Biochemist: The target is a GCN5-related N-acetyltransferase from Trueperaceae, with this sequence: MHSPTPAAAPLHTRPAALQDAGIIYELYCGAPSYFELISIPPPTPLEVERELEAAVLDPKRCTELVVHEGEVVGYLDYKLDYPEEGDATVNLLLIPENLQSRGYGRRTITLLEERLRGRVKRVLASIYGQNSRAKRFWDSLGYRFAIDARPVLEWYAKEL

The starting design is a 63-residue minibinder: SNERDKELLEALRKAYKELEDFEEEHPGDDSDDTERTKRRLKRELEKAYKEYKFYNGPFAQVV

The two are predicted to dock like this:
Amino acid sequence: MHSPTPAAAPLHTRPAALQDAGIIYELYCGAPSYFELISIPPPTPLEVERELEAAVLDPKRCTELVVHEGEVVGYLDYKLDYPEEGDATVNLLLIPENLQSRGYGRRTITLLEERLRGRVKRVLASIYGQNSRAKRFWDSLGYRFAIDARPVLEWYAKEL
Amino acid sequence: SNERDKELLEALRKAYKELEDFEEEHPGDDSDDTERTKRRLKRELEKAYKEYKFYNGPFAQVV
């Protein structure tokens, strides 16, 4: 009889390194509708490189690539002790449009919550105010509206 | 407290509001003066967004 069913296809995150700037740029290119929504162009390759350099130097910023079966499928950026001590805010969770609706975002946040359980009090997501899809996504994970910075941002939060 | 983060967020909110207000006051107006003003306001918004992003991280939930 067959061996037990293998564990679900692995999804994990790894820290982004400066050499990943090209991959990160391509991930941004996979999200054109988002940049239309916020009325801001996506970053240039040079801007991605500079921003990654700044993030790597910030001990409270964590930038990571989402990897599924050896392929990069997303980008995660979160900040510790922000907005308050004991918090973690997900600034960015980016899944390219052609890879959305496959559970990658949900699985990524589940991994992050388990990593941070016992280490932070609350996880937050900063969401552009007109981004209804993102609000439904975070709401489906048990996050609720917490901080009002409209018209630009609404912050959804979940206690761990 | 994150006072710099608050200042950067307030600047970003102001830039968005200025563009929104201008567009609402000039619906469908394609005149050269209106287009010039919209380009300036968008450029100012881009600057505020990039500064916020540089110090705080992006705000991009693309899921």

Structural biologist: Every structure and every effect on binding we discuss is predicted by computation, not measured.

Biochemist: What does G57T do to the starting design?

Structural biologist: It is predicted to impair binding. Gly57, in the loop after the binder's second helix, only grazes the target's Arg61, Asp77 and Asn91. Threonine finds no lasting partner, and the binder shifts, losing contacts with the target's Pro83, Ala149 and Glu51 while making others. The loop may need glycine's small size or backbone freedom. The starting design remains our template, the best so far.

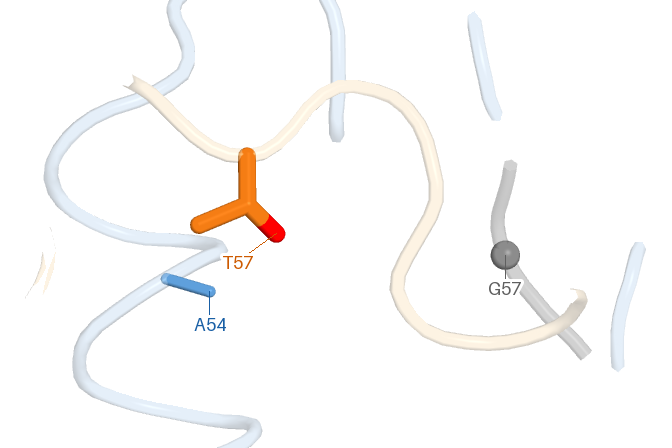
G57T near the target's Ala54, with the old binder laid onto the new pose; old side chains are gray, new ones orange and target residues blue. The close-ups each come from a single predicted structure, whose polar contacts are dashed; a bond that most other predictions lack is treated as absent in the text.

Biochemist: What about Y16I+Q61L+V63Y?

Structural biologist: That design comes out far behind in the prediction. In the template, Tyr16 on the first helix rests against the target's Tyr128 and Val152. Gln61, in the binder's short strand, hydrogen-bonds to the target's backbone and Trp138, and Val63 nestles against the target's Leu93, Ala134 and Phe137. The mutant cannot be placed reliably, so I can neither describe its contacts nor single out a mutation.

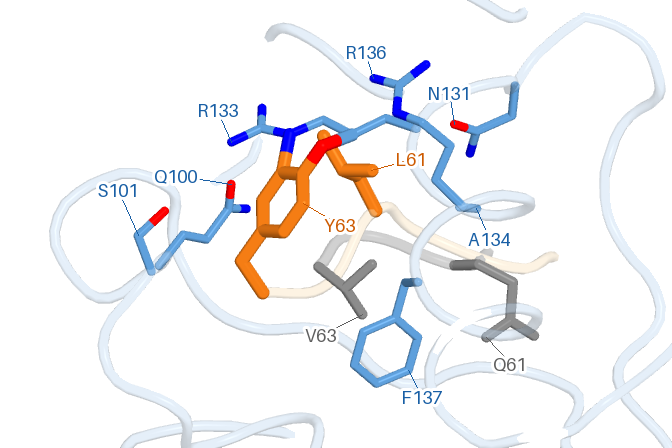
Q61L and V63Y with the target's Gln100, Ser101, Asn131, Arg133, Ala134, Arg136 and Phe137.

Biochemist: And F54Y?

Structural biologist: Predicted binding is essentially unchanged. Either ring, on the binder's second helix, leans against the target's Ala54, and the added hydroxyl finds no partner. Phenylalanine stays.

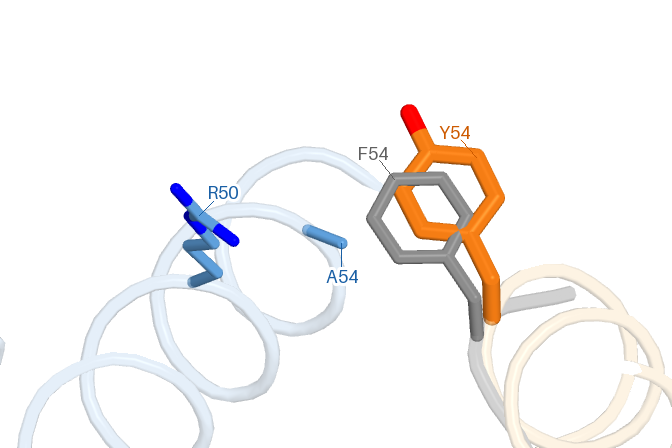
F54Y beside the target's Arg50 and Ala54.

Biochemist: How does F59L fare?

Structural biologist: It is predicted to improve binding and becomes the template. In the binder's loop, Phe59 touches the target's Tyr128, Val152 and Leu153, and its backbone hydrogen-bonds to Tyr34. Leucine keeps only Tyr128 and Leu153, but the binder's Leu12 and Tyr49 now reach Tyr128 too, and its Tyr16 meets the target's Gly129. The smaller side chain may let the helices settle closer.

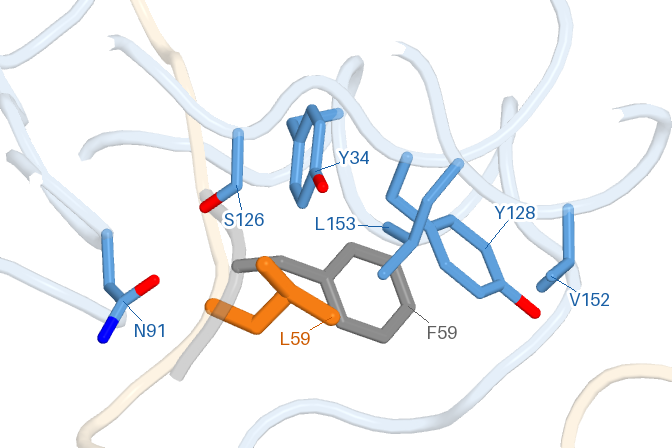
F59L with the target's Tyr34, Asn91, Ser126, Tyr128, Val152 and Leu153.

Biochemist: What happens with Y49N+Y55A+V62I?

Structural biologist: The combination is predicted to impair binding, so it is dropped. On the second helix, Asn49 keeps the target's Ile40 and hydrogen-bonds to Tyr128, but lacks the tyrosine's packing against Ile38 and Tyr128. Ala55 loses a backbone hydrogen bond to the target's Lys79. In the strand, Ile62 keeps valine's contacts and adds the target's Phe35. Losing aromatic surface could be the cost, but the effects cannot be separated.

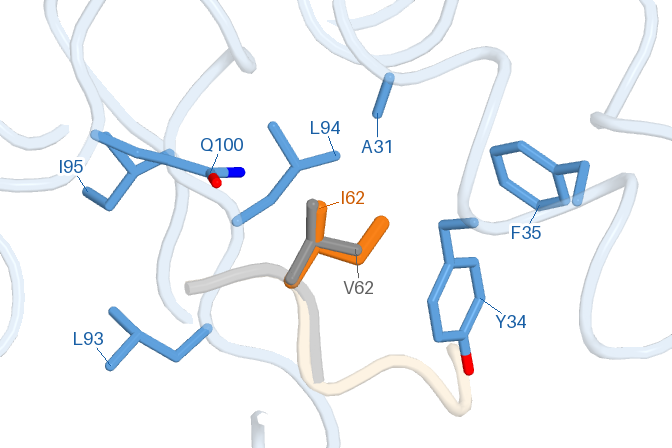
V62I among the target's Ala31, Tyr34, Phe35, Leu93, Leu94, Ile95 and Gln100.

Biochemist: Does K42H change anything?

Structural biologist: The prediction comes out about level, and the template stands. Lys42, on the second helix, has no regular partner, while histidine hydrogen-bonds to the backbone of the target's Ser39. A bond at the rim may be worth little, since water can satisfy the same groups.

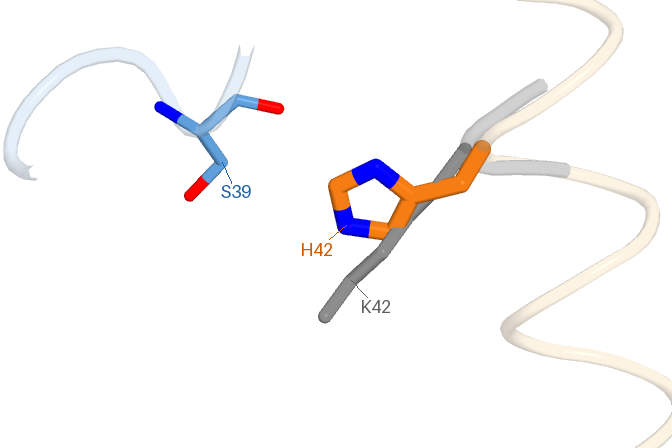
K42H next to the target's Ser39.

Biochemist: What does G57P do?

Structural biologist: It comes out behind in the prediction. Proline loses glycine's light touch on the target, and the binder moves again. New hydrogen bonds form elsewhere, but its Lys53 loses a salt bridge to the target's Glu51, and its Leu12 leaves the target's Tyr128. Threonine and proline both restrict the backbone, which suggests this loop needs a shape that glycine adopts more easily.

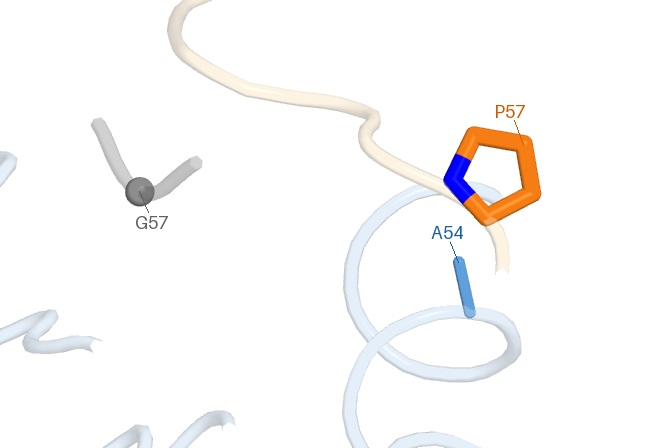
G57P near the target's Ala54, with the old binder laid onto the new pose.

Biochemist: And Y55E?

Structural biologist: Predicted binding holds about steady. The binder's Tyr55 contacts the target's Lys79 through its backbone. Glutamate loses that hydrogen bond and only brushes the target's Arg61 and Lys79, forming no salt bridge despite the opposite charges. The ring seems to matter little, though the template keeps it.

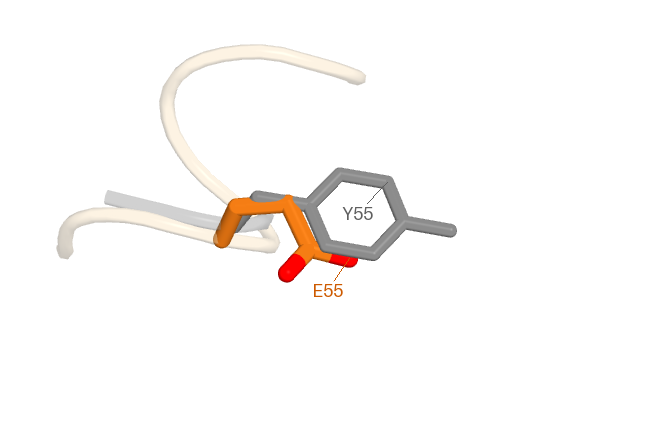
Y55E, with no target residue close enough to be drawn.

Biochemist: How about Y52L?

Structural biologist: It makes no real difference to the prediction and is not kept. Tyr52, on the second helix, hydrogen-bonds to the target's Tyr82 and lies against Leu153, which leucine hardly reaches. The binder's Asp5 and Asn56 pick up hydrogen bonds to Tyr82, perhaps making up the loss.

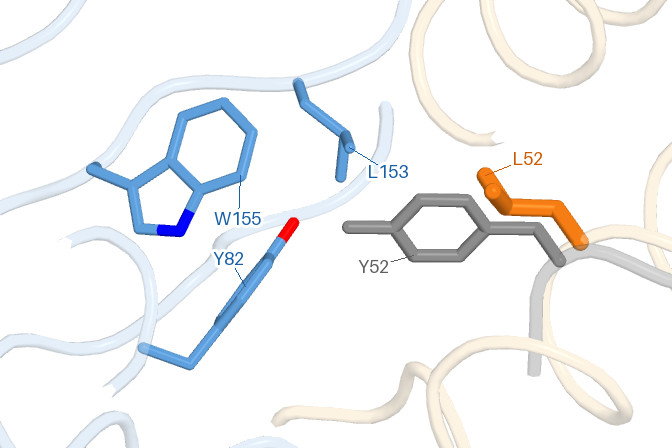
Y52L with the target's Tyr82, Leu153 and Trp155.

Biochemist: What is the result of Q61N?

Structural biologist: It is predicted to impair binding. The binder's Gln61 hydrogen-bonds to the backbones of the target's Val90, Asn91 and Ser126, and to Trp138, while fitting against Ile127 and Ala134. Asparagine retains only the Ser126 bond and some packing with Trp138. It has the same amide but is a carbon shorter, probably too short to reach all those partners together.

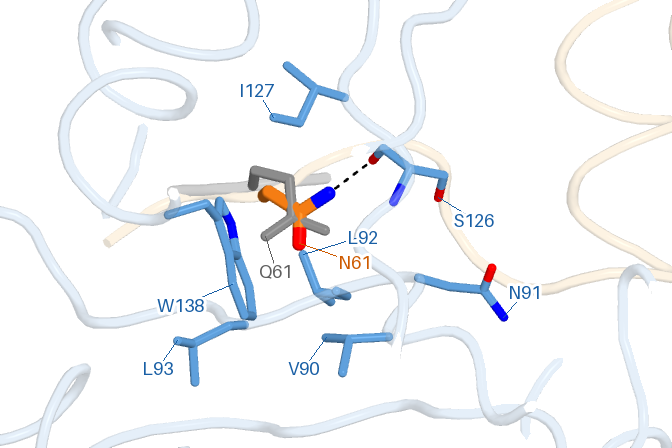
Q61N among the target's Val90, Asn91, Leu92, Leu93, Ser126, Ile127 and Trp138.

Biochemist: And Q61M?

Structural biologist: This design falls far behind in the prediction. Methionine fills the pocket, touching the target's Val90 through Leu93, Ser126, Ile127 and Trp138, but glutamine's side-chain hydrogen bonds all disappear. I infer that it covers polar backbone groups without satisfying them, a cost that extra packing cannot repay. Gln61 stays.

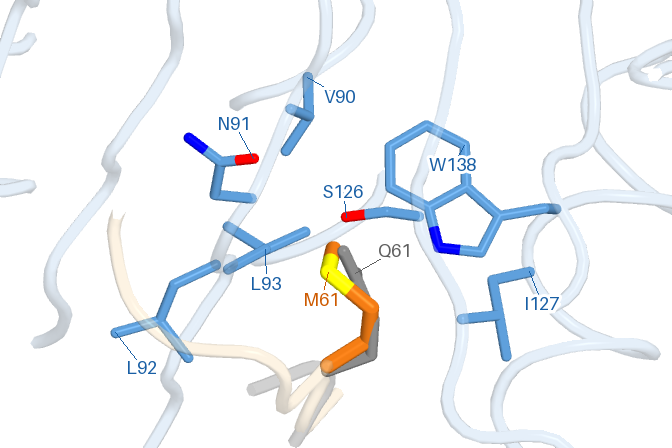
Q61M among the target's Val90, Asn91, Leu92, Leu93, Ser126, Ile127 and Trp138.

Biochemist: What does K53R bring?

Structural biologist: It comes out ahead in the prediction and joins F59L in the template. Lys53, on the second helix, forms a salt bridge with the target's Glu51. Arginine keeps that, adds one to Glu47, and lies against Pro43 and Glu51. Its long reach and broad, charged guanidinium group seem well suited to this acidic patch.

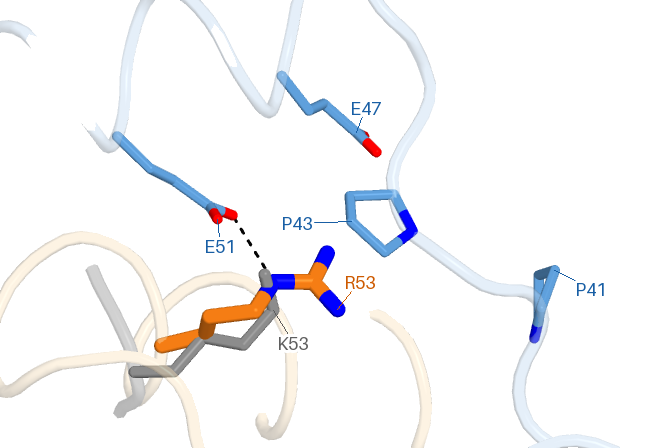
K53R with the target's Pro41, Pro43, Glu47 and Glu51.

Biochemist: What about Q61L on its own?

Structural biologist: It is predicted to impair binding severely. Leucine touches the target's Leu92, Leu93 and Trp138 and keeps the backbone bond to Asn131, but its side chain cannot replace glutamine's hydrogen bonds. As with methionine, unsatisfied polar groups are the likely penalty. This could help explain the earlier design containing Q61L, without clearing its other mutations.

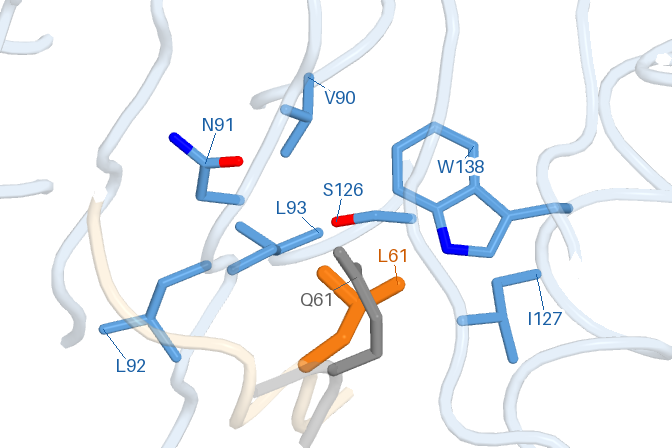
Q61L among the target's Val90, Asn91, Leu92, Leu93, Ser126, Ile127 and Trp138.

Biochemist: How does R53H compare?

Structural biologist: The prediction puts it far behind the template. Histidine still touches and hydrogen-bonds to the target's Glu51, but arginine's salt bridges and its contact with Pro43 are gone. Histidine is shorter and mostly neutral, so this patch appears to want both length and positive charge. Arg53 stays.

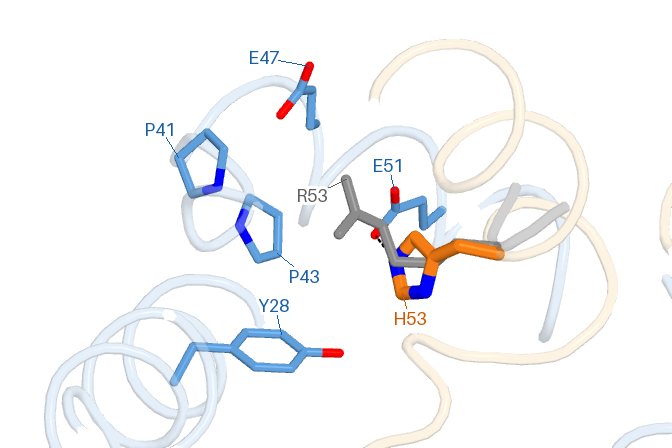
R53H with the target's Tyr28, Pro41, Pro43, Glu47 and Glu51.

Biochemist: What happens with L12F+L45Y+V62A?

Structural biologist: Together they are predicted to improve binding, and all enter the template. On the first helix, Phe12 keeps leucine's contacts with the target's Tyr128 and Val152 and adds Leu153. On the second, Leu45 only skims the target, whereas Tyr45 lies against Ile40 and hydrogen-bonds to Tyr128 and the backbone of Ile38. Ala62 preserves valine's packing and its backbone pairing with the target's Leu93 and Ile95. The larger rings plausibly fill gaps, but no mutation can take the credit alone.

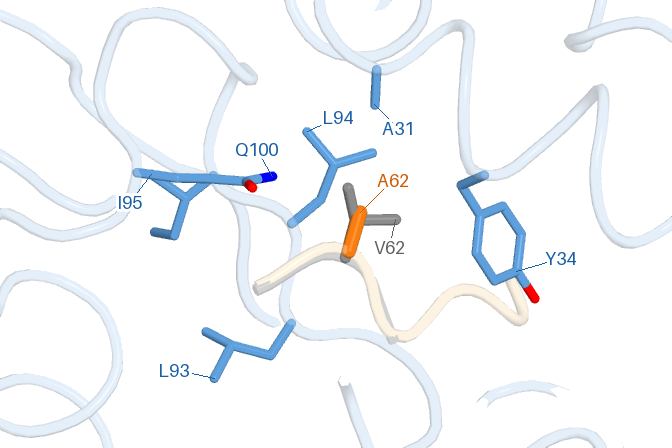
V62A with the target's Ala31, Tyr34, Leu93, Leu94, Ile95 and Gln100.

Biochemist: What does Q61N do in this template?

Structural biologist: Again it comes out behind in the prediction. This time asparagine hydrogen-bonds to the target's Trp138 but misses the backbones of Val90, Asn91 and Ser126. The binder's neighboring Ala62 and Val63 also lose contact with the target's Leu94 and Ala134, respectively. The shorter amide apparently serves only part of the pocket at a time.

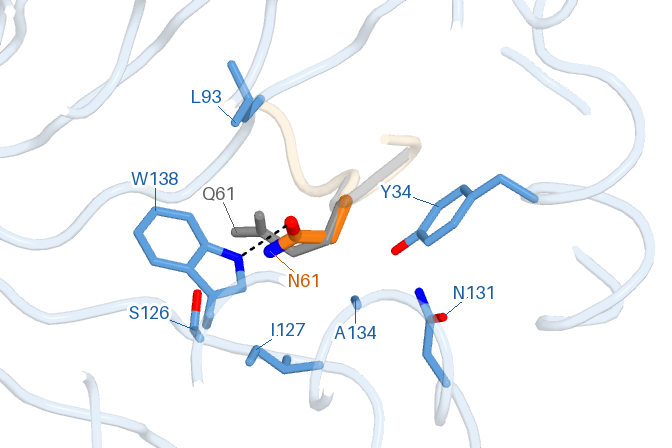
Q61N with the target's Tyr34, Leu93, Ser126, Ile127, Asn131, Ala134 and Trp138.

Biochemist: And Y16L+L59P+Q61N?

Structural biologist: That set is predicted to impair binding sharply. Leu16 keeps tyrosine's packing but loses its hydrogen bond to the target's Gln130. Pro59 makes the same contacts as leucine, with the target's Tyr34 and Leu153. Asn61 has only faint contacts in place of glutamine's network. Q61N alone is milder, so the other mutations probably add to the cost, though I cannot say which.

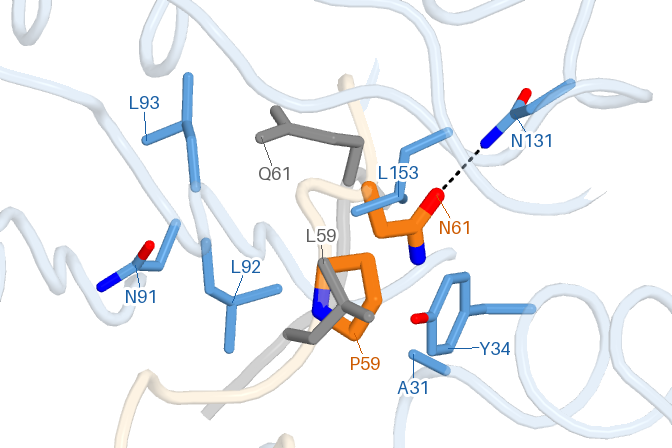
Q61N and L59P with the target's Ala31, Tyr34, Asn91, Leu92, Leu93, Asn131 and Leu153.

Biochemist: How does F12I fare?

Structural biologist: It comes out far behind in the prediction. The binder's Phe12 spans the target's Tyr128, Val152 and Leu153, while isoleucine reaches only Val152. The binder's Tyr45 also loses its hydrogen bond to Tyr128. A ring seems to cover this hydrophobic patch better than a short, branched side chain, although this comparison does not tell us how much L12F contributes over leucine.

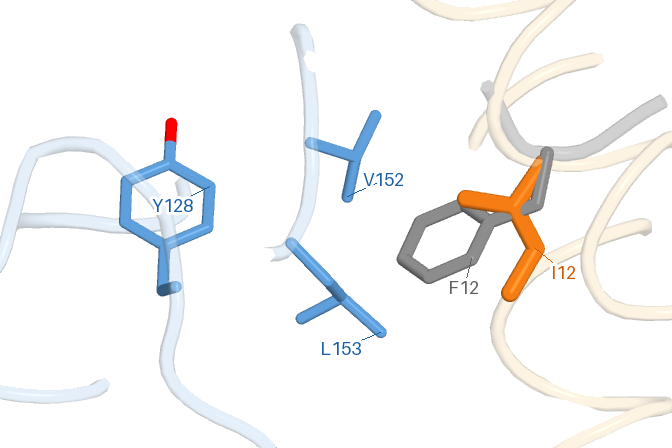
F12I with the target's Tyr128, Val152 and Leu153.

Biochemist: Which design is best overall?

Structural biologist: The template carrying L12F+L45Y+K53R+F59L+V62A. It comes out far ahead of the start in the prediction, with a confidently modelled interface. Its sequence is: SNERDKELLEAFRKAYKELEDFEEEHPGDDSDDTERTKRRLKREYEKAYKEYRFYNGPLAQAV

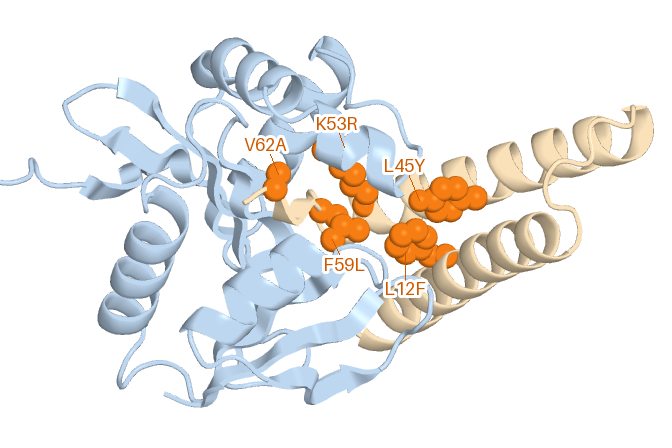
The whole final complex, with the target pale blue, the binder pale orange and side chains that differ from the start as orange spheres.

Biochemist: So what does this target want from a binder?

Structural biologist: The predictions favor a short strand whose Ala60 and Ala62 pair backbone to backbone with the target's Asn91, Leu93 and Ile95, followed by a hydrophobic Val63 against Ala134 and Phe137. Between the alanines they favor glutamine at 61, long and polar enough to reach the pocket's backbone groups and Trp138. In the preceding loop, they prefer glycine at 57 and leucine over phenylalanine at 59.

On the helices, they favor arginine at 53 facing the target's acidic patch around Glu51, and phenylalanine at 12 over its Tyr128, Val152 and Leu153. The binder's Tyr16, Tyr45 and Tyr49 add aromatic packing nearby, though none is tested alone. Binder positions 42, 52, 54 and 55 tolerate the substitutions tried, with no predicted gain.

The choices to avoid, on these predictions, are a shorter or nonpolar side chain at 61, threonine or proline at 57, histidine at 53 and isoleucine at 12.